# Side chains at the interface between a nanobody and RlmB

RlmB is a bacterial enzyme that methylates the ribose of a guanosine in 23S ribosomal RNA. The site considered here combines aromatic residues on β-strands with neighbouring loops and helices that carry many charged groups.

Target sequence: MDVIYGVRPVVEALRGRRKVHEILDATGNREVERLAKERGVALRRVPRSRVARLVGGGAHQGVAARVGPYPYAALEEVLAERDAMVVVLDGVTDPRNLGAILRVADGAGASGVVIPKDRAAGVTPAAVKASAGASEHVPVARVTNLRRAVDRMKEAGLWVYAAEPGGETYAEVDLSGPVAVVLGSEGRGVRRLVREGCDGALSIPMLGAVSSLNVSVAAAVLLYESRRQRGWQTT

Starting nanobody (VHH): QLQLVESGGGLVQAGGSMRLSCAASGTLTIKAFGWHRQAPGKQRELVAKIKETNKGYDDSVKGRFTISRDNTKNTVYLQMNSLKVEDTAVYYCAADVDSGRDWDYWGQGTQVTVSS

This is the structural model for those sequences.
């Protein structure tokens, strides 16, 4: 049994796919109360100190929920959309970066996010909070071998690009069809074996003294360019 | 609606080179071309693909094969260098016109045989 916290994470869990077992609410939040009632979820009005005890130090805003385990998607579910937009994370270990990327993916209408099982952030309560609950809507697939997942994406018809210095300027590449973008860690970038599986590479031009962007900012630039090329209507 | 005709196949010695061509005729705009191959007893596999300028290759041919296209002739090419016996296969041209996922049109194939 997992615990998530914060008003927006709890609201989005009530709207999403994850089982919500009970809510602890110290605020009397009307939206949380309404959604809990609509979904038949037990809600307990409790002192703020009881929420703090359950959460153990996160920024809970007086609201927490007991939930089922995070429902990771099968890779095939992420790849199933005809014009899939997929984000692949290689070496992203900070749950705040994962959460921010999930928020970007939700906003841009991405089909899902693919993460490795090892040496990576999982969808923890901290990632859920950082995502503002977007994690409850965006499919996340965990894979044991990231290179094999890239190969599978290519077999499924996706064009796979690594984000790295020296790649083609991102705005000049066709990102409108089924595409995956691979983002690496700030220091190491995309690992060689994974990069070698990609169809090509993209870069975001850097005109200042600093040579790189935070990975979640890079995700925003690349995914929203893909969205711009596709148009702003997802239906 | 769209016909694809491959040419350029034949017999070549290992270490040699060969260039395949595929001419597309018809009124449809072609989003992407692909070269596929099928060796005896094996499944058809994608070898190389190209959109406007973006290219992708199977690992087994990277550095040896080059795909290119000439949109004024509606033609795609596969330059095959440093050929190996295991490159022996029937090579098929394919075109993607609108799906983004599937190859909608196929040629009849051209045999490439690499002798040792």
């Amino acid at each position: 049994m997992d615990v998530i916290y914060g008003v927006r994470p709890v609201v989005e869990a009530l709207r999403g796919r994850r089982k919500v077992h009970e809510i602890l609410d110290a605020t009397g939040n009307r939206e949380v109360e309404r959604l809990a009632k609509e979904r038949g979820v037990a809600l307990r009005r409790v002192p703020r100190s009881r929420v703090a005890r359950l959460v153990g130090g996160g920024a809970h805003q007086g609201v927490a929920a007991r939930v089922g385990p995070y429902p990771y998607a099968a890779l095939e579910e992420v790849l199933a959309e005809r014009d899939a937009m997929v984000v692949v994370l290689d070496g992203v270990t900070d749950p705040r970066n994962l959460g921010a990327i999930l928020r970007v993916a939700d906003g841009a209408g991405a089909s899902g996010v693919v993460i490795p099982k090892d040496r990576a952030a999982g969808v923890t309560p901290a990632a859920v909070k950082a995502s503002a609950g977007a994690s409850e809507h965006v499919p996340v697939a965990r894979v044991t071998n990231l290179r094999r997942a890239v190969d599978r994406m290519k077999e499924a018809g996706l064009w796979v690009y690594a984000a790295e210095p020296g790649g083609e300027t991102y705005a000049e590449v066709d990102l409108s069809g089924p595409v995956a973008v691979v983002l690496g860690s700030e220091g190491r970038g995309v690992r060689r074996l994974v990069r070698e599986g990609c169809d090509g590479a993209l870069s975001i031009p850097m005109l200042g003294a600093v040579s790189s962007l935070n990975v979640s900012v890079a995700a925003a630039v690349l995914l929203y360019e893909s969205r711009r090329q596709r148009g702003w209507q997802t239906t | 609606q769209l016909q694809l005709v491959e040419s350029g196949g034949g017999l070549v010695q290992a270490g040699g080179s060969m260039r395949l061509s595929c001419a597309a005729s018809g009124t449809l705009t072609i989003k992407a071309f692909g070269w596929h191959r099928q060796a005896p007893g094996k499944q058809r596999e994608l070898v190389a693909k190209i959109k406007e300028t973006n290219k992708g290759y199977d690992d087994s041919v990277k550095g040896r094969f080059t795909i290119s296209r000439d949109n004024t002739k509606n033609t795609v090419y596969l330059q095959m260098n440093s050929l190996k016996v295991e490159d022996t296969a029937v090579y098929y041209c394919a075109a993607d016109v609108d799906s983004g996922r599937d190859w909608d049109y196929w040629g009849q194939g051209t045999q490439v045989t690499v002798s040792s």

The structures and binding effects described here are all computed, not measured. Numbering runs sequentially along each chain, without an antibody scheme. Each step swaps nanobody residues in the best design so far and is compared with that design.

## CDR2 and the target's aromatic strands

Step 1 is K51G, in CDR2, where Lys51 rests against target Trp159. The variant's predicted binding is far weaker than that of the starting design. No reliable pose emerges, but glycine presumably leaves part of the tryptophan uncovered.

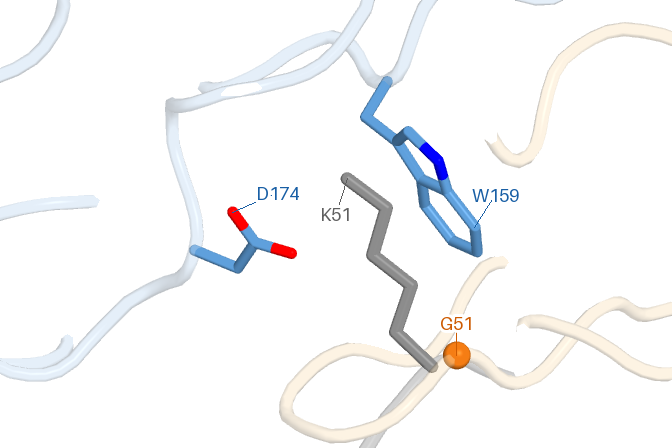
K51G near target Trp159 and Asp174, with the old side chain gray, the new residue orange and target residues blue. Dashes in these pictures mark polar contacts in a single prediction; some don't hold up in repeat predictions, and the text doesn't count them.

Step 2, G56N, replaces a CDR2 glycine that grazes target Trp159 and Asp199. Predicted affinity goes down sharply, and the nanobody cannot be placed with confidence. There may be little room here for a side chain.

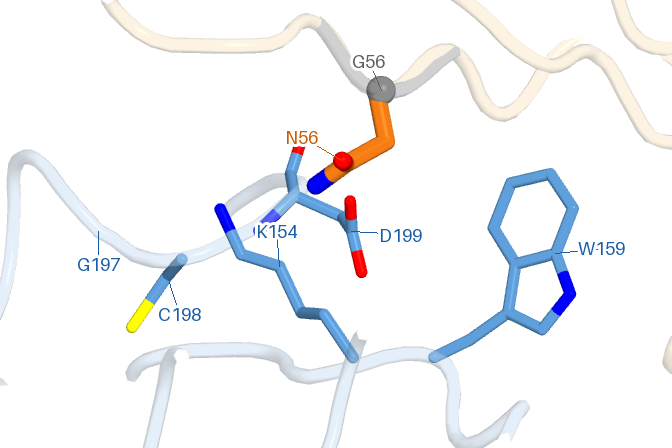
G56N laid onto the earlier pose, near target Lys154, Trp159 and Asp199.

Step 3 pairs G56N with G100T, at a CDR3 glycine that brushes target Gly157 and Pro178. As far as modelled binding goes, the pair is very detrimental. The pose is uncertain, and since G56N does badly alone, the threonine's effect is unknown.

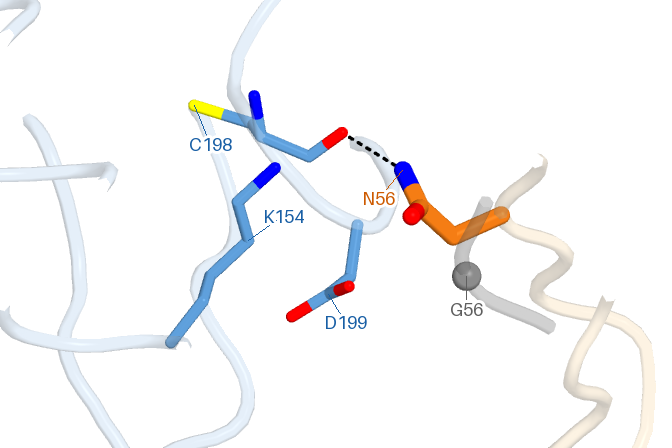
G56N near target Lys154, Cys198 and Asp199.

Step 4 is N54T, in CDR2. Asn54 lies against target Trp159 and Tyr161, hydrogen-bonding to the tyrosine. The computed binding outlook is strongly positive, and N54T is carried forward. Thr54 keeps those contacts and also meets target Asp199, while Lys31 in CDR1 gains a salt bridge to target Asp174. Threonine's compact branch, with a hydroxyl beside a methyl, probably fits this partly polar, partly aromatic surface more snugly.

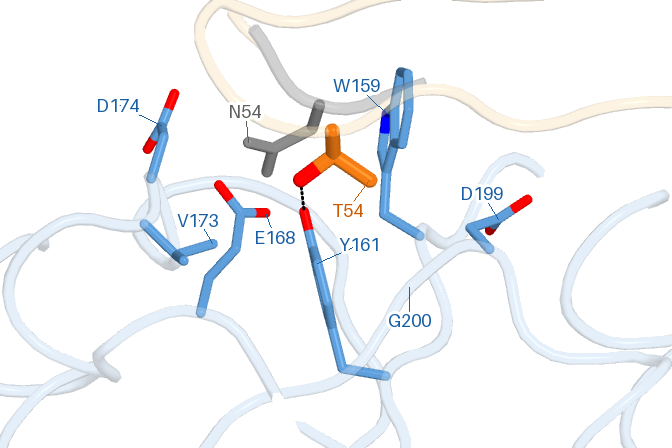
N54T among target Trp159, Tyr161, Asp174 and Asp199.

Step 5 is K51I. Lys51 now hydrogen-bonds to the backbone of target Asp174 as well as touching Trp159. If the swap goes ahead, the best design so far is expected to remain much the better binder. No dependable pose results. Isoleucine's side chain cannot make that hydrogen bond, which may contribute.

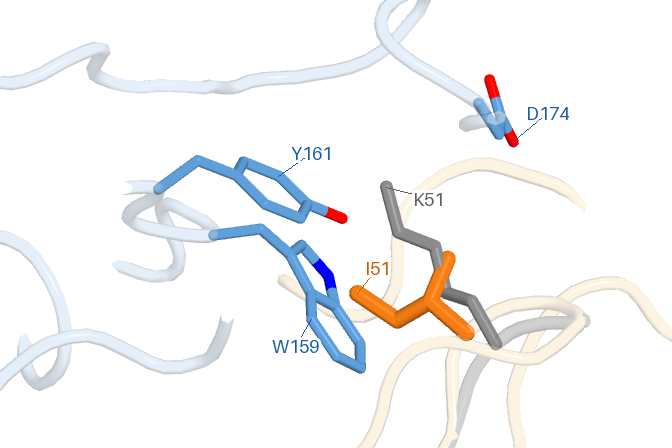
K51I laid onto the earlier pose, near target Trp159, Tyr161 and Asp174.

Step 6, K51Y, puts an aromatic ring in place of the same lysine. This variant's predicted binding is far weaker, and its placement is unresolved. Lysine seems to offer what glycine, isoleucine and tyrosine lack: a flexible chain to lie along the tryptophan, ending in a charged hydrogen-bond donor.

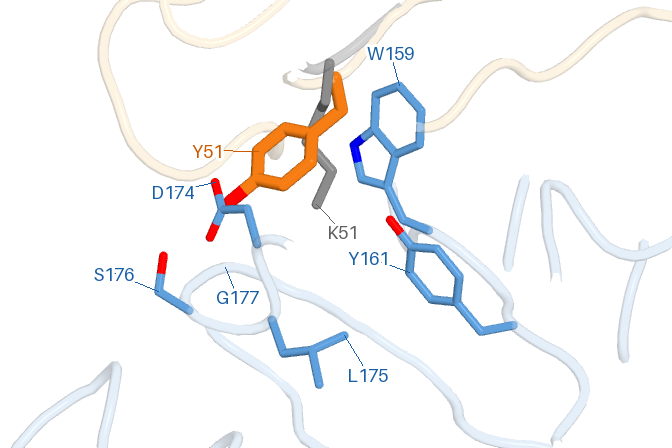
K51Y laid onto the earlier pose, near target Trp159, Asp174 and Ser176.

## Around target Leu158 and Asp199

Step 7 combines K49M and R101F. Lys49, in CDR2, hydrogen-bonds to the backbone of target Leu158, leans on Trp159 and forms a salt bridge with Asp199. Arg101, in CDR3, hydrogen-bonds to the backbone of target Leu79, Glu81, Arg82 and Ala156. Predicted affinity falls steeply, leaving no trustworthy pose. Both swaps remove charged donors, so either could be responsible.

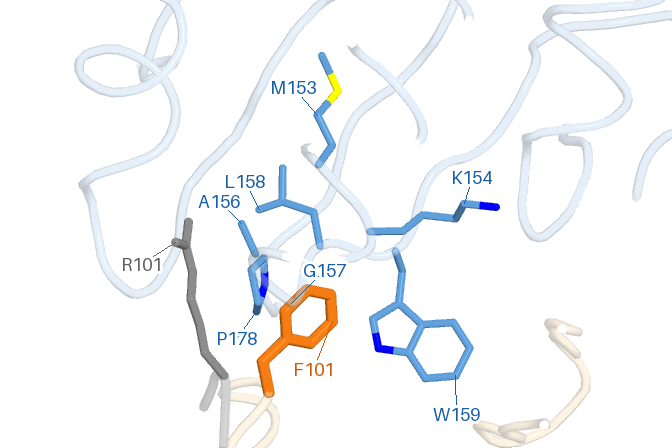
R101F laid onto the earlier pose, near target Ala156, Gly157 and Pro178.

Step 8 makes T54N and G56R. Thr54 contacts target Trp159, Tyr161 and Asp199, while Gly56 just reaches Asp199. For modelled binding, the pair is highly detrimental, and no clear pose forms. Undoing step 4 probably hurts, and arginine may be too bulky despite its charge complementing the aspartate.

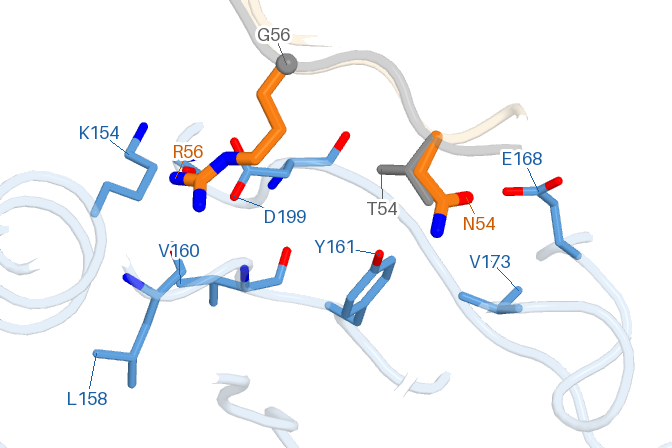
T54N and G56R laid onto the earlier pose, near target Lys154, Tyr161 and Asp199.

Step 9 joins K49R to T54N, changing two residues that touch target Trp159 and Asp199. The predicted binding outlook is strongly negative. Arg49 reproduces lysine's contacts, but Asn54 keeps only Trp159, and nanobody Lys31 loses its salt bridge. This points toward position 54, although the arginine is not tested alone.

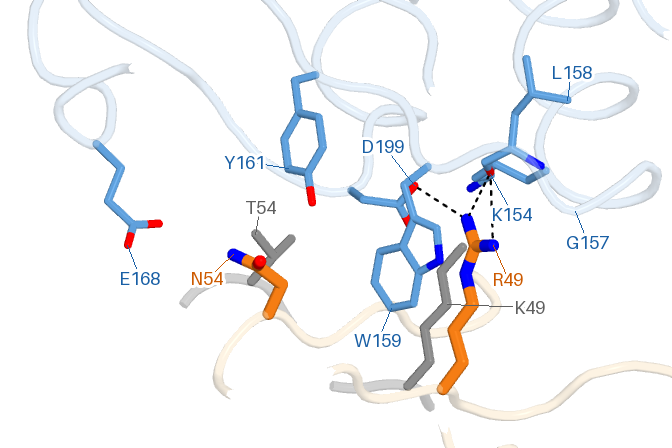
T54N and K49R near target Leu158, Trp159, Tyr161 and Asp199.

Step 10 makes K55T and G56Y, at CDR2 residues that both skim target Asp199. With these swaps, the variant is expected to fall far short of the best design so far. Its pose is undetermined. Crowding at position 56 would fit the asparagine and arginine results, but losing Lys55 may also matter.

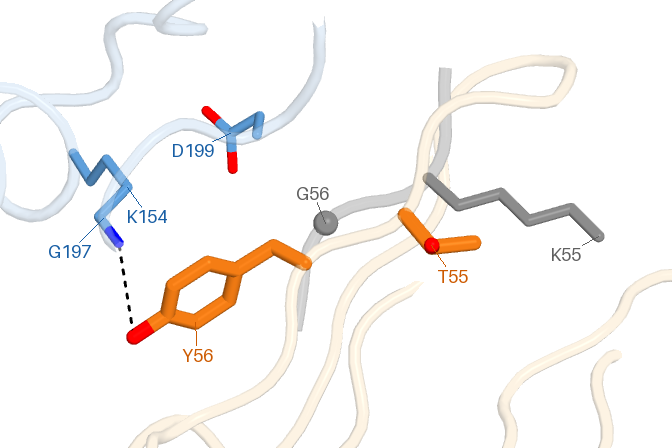
G56Y and K55T near target Lys154, Gly197 and Asp199.

Step 11 combines K49F, at the lysine paired with target Asp199, and T53I, at a CDR2 threonine lightly touching target Glu168. Computed binding is far weaker, with no convincing pose. Phenylalanine cannot form the salt bridge, a plausible cause that cannot be separated from T53I.

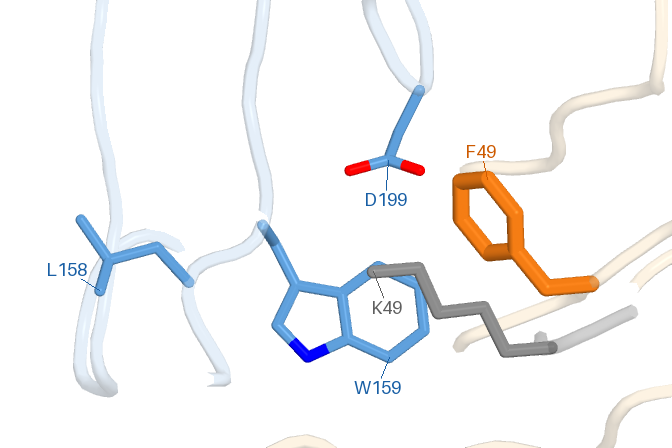
K49F near target Leu158, Trp159 and Asp199.

Step 12, K49V, changes only the lysine that links target Leu158, Trp159 and Asp199. Predicted affinity drops greatly. No pose is well supported, but valine is short and nonpolar, so the missing hydrogen bond and salt bridge are likely reasons.

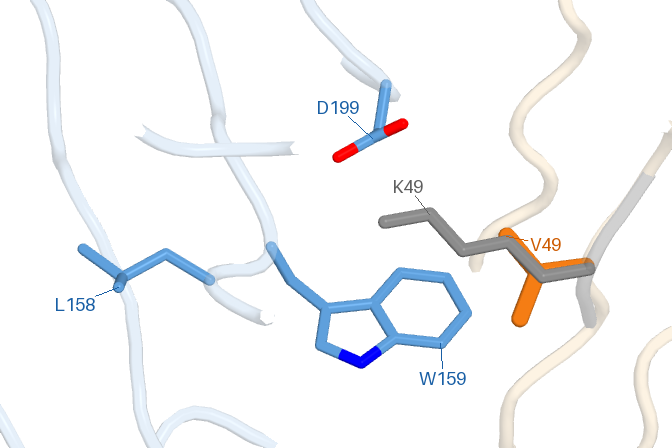
K49V laid onto the earlier pose, near target Leu158, Trp159 and Asp199.

Step 13 trims the same lysine with K49A and adds S99T in CDR3, where Ser99 brushes target Asp83, Ser176, Gly177 and Pro178. As far as predicted binding goes, the pair is very harmful. The nanobody shifts: Ala49 retains only Trp159, and Thr99 makes glancing contacts. Nanobody Lys31 loses its salt bridge, and Arg101 its bonds to target Leu79 and Glu81. Lys49 may help position the whole nanobody, though S99T could share the blame.

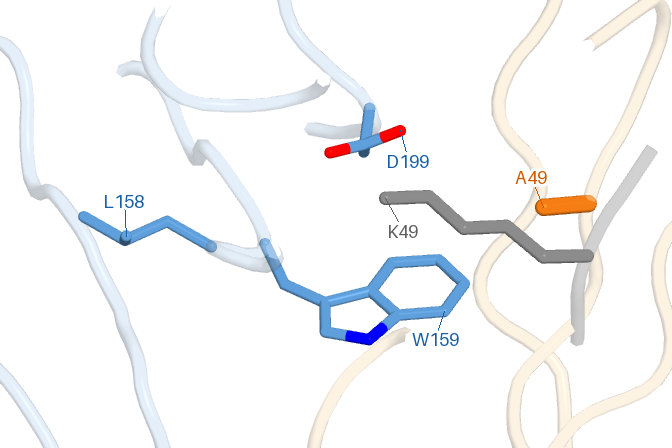
K49A near target Leu158, Trp159 and Asp199.

## CDR2 and CDR3 along the target's loops and strands

Step 14 makes E52D and S99G. Glu52, in CDR2, has no lasting target contact, and Ser99 lies lightly against the target loops around Asp83 and Pro178. The computed binding outlook is positive, and both swaps are carried forward. Asp52 just reaches target Glu172 and Asp174, while Gly99 grazes Asp83, Gly177 and Pro178. These faint contacts do not explain the gain, and neither swap can be credited alone.

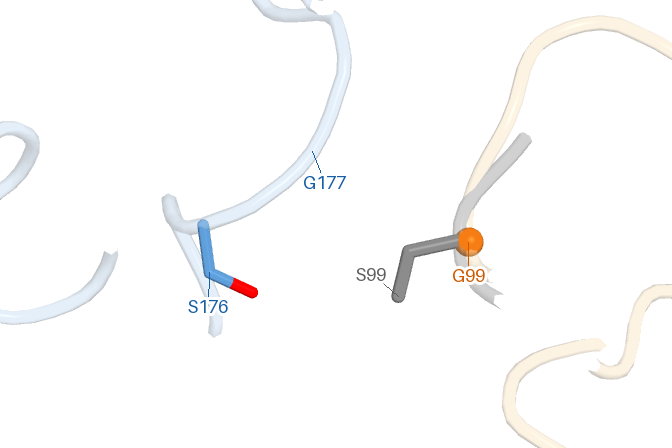
S99G near target Ser176 and Gly177.

Step 15 is T54L, replacing the threonine that touches target Trp159 and Asp199 and hydrogen-bonds to Tyr161. If it goes ahead, the best design so far is predicted to stay well in front. Leu54 contacts target Tyr161, Glu168 and Val173, but gives up Trp159, Asp199 and the hydrogen bond. Nanobody Lys49 also presses against Asp199. Extra hydrophobic bulk apparently cannot replace threonine's fit.

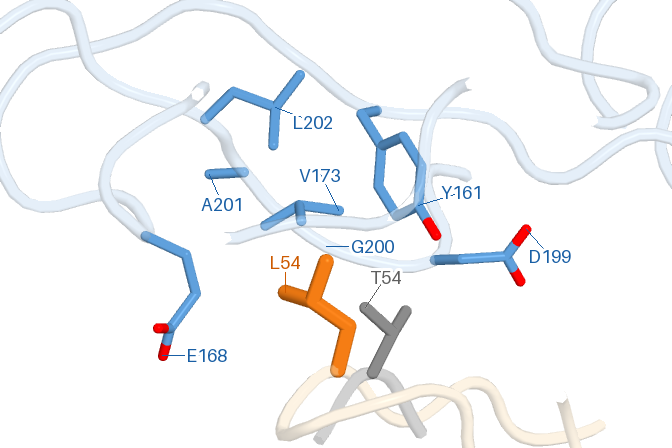
T54L among target Tyr161, Glu168, Val173 and Asp199.

Step 16 makes G99S and G100P, at glycines that between them skim target Arg82, Asp83, Gly157, Gly177 and Pro178. This variant's modelled binding is far weaker. Pro100 rests on Arg82, but Ser99 has no persistent contact and nanobody Lys31 loses its salt bridge. Stiffening CDR3 may be unfavourable, though the two effects are not separated.

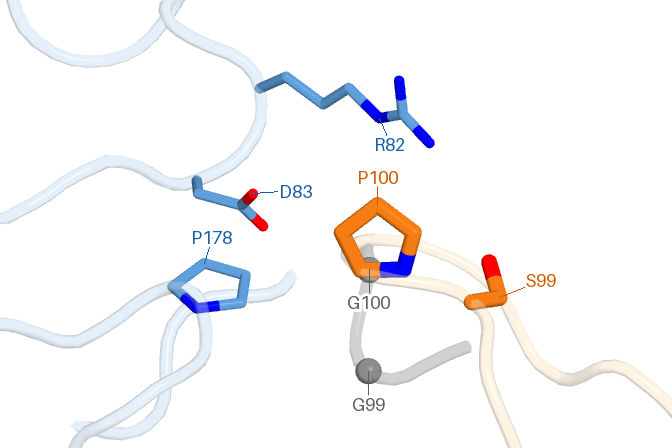
G100P and G99S near target Arg82, Asp83 and Pro178.

Step 17, K49I, replaces the lysine touching target Leu158, Trp159 and Asp199. Predicted affinity goes down. Ile49 keeps only Trp159. The nanobody also loses the links from framework Asp59 and Lys62 to target Arg147 and Glu196, and from Arg101 to Leu79. Meanwhile, its Lys51 gains a hydrogen bond to target Tyr161, its Gly99 backbone bonds to Trp159, and its Arg101 meets Lys154. These contacts may partly offset the lost polar ones, since the decline is milder than in the other variants at this position.

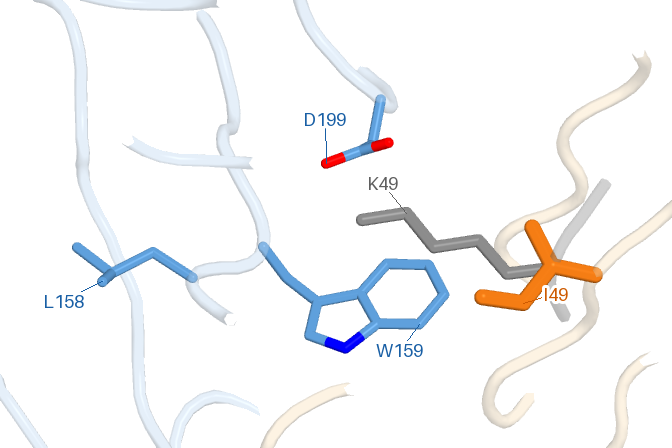
K49I near target Leu158, Trp159 and Asp199.

## The whole interface

The best design overall comes from step 14 and carries E52D, N54T and S99G. Its predicted binding is far better than that of the start, with moderate confidence in the modelled interface.

Final sequence: QLQLVESGGGLVQAGGSMRLSCAASGTLTIKAFGWHRQAPGKQRELVAKIKDTTKGYDDSVKGRFTISRDNTKNTVYLQMNSLKVEDTAVYYCAADVDGGRDWDYWGQGTQVTVSS

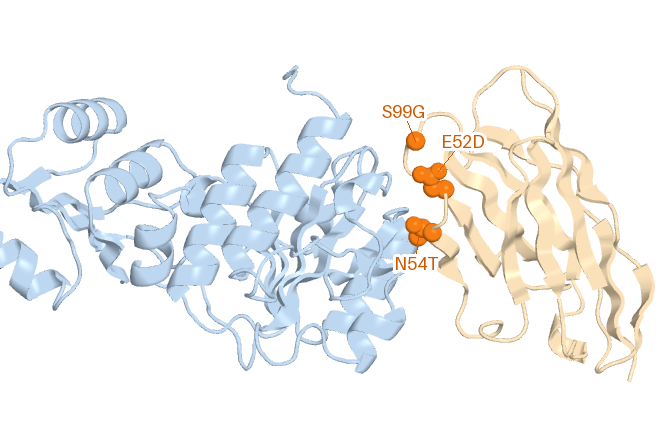
The final complex, with the target pale blue, the nanobody pale orange and side chains that differ from the start as orange spheres.

The predictions favor a binder that surrounds target Trp159 with side chains able both to lie against it and to hydrogen-bond nearby. Lysine suits position 49, reaching target Leu158 and Asp199, and position 51, reaching the Asp174 backbone. Position 54 prefers compact threonine, bonded to target Tyr161, over asparagine or leucine.

Polar contacts ring this core. Nanobody Lys31 meets target Asp174 and Ser176, Thr53 meets Glu168, Asp59 pairs with Arg147, and Arg101 bonds to the backbone of Leu79, Glu81 and Ala156. Nanobody Lys62 bonds to the backbone of target Glu196, despite the like charge of Arg147 nearby. None of these outer residues is swapped alone, so their individual importance is uncertain.

The predictions also favor glycine at 56 and, more tentatively, glycines at 99 and 100 alongside Asp52. They argue against adding bulk at 56 and against trading the lysines at 49 and 51 for hydrophobic residues, however inviting the neighbouring tryptophan looks.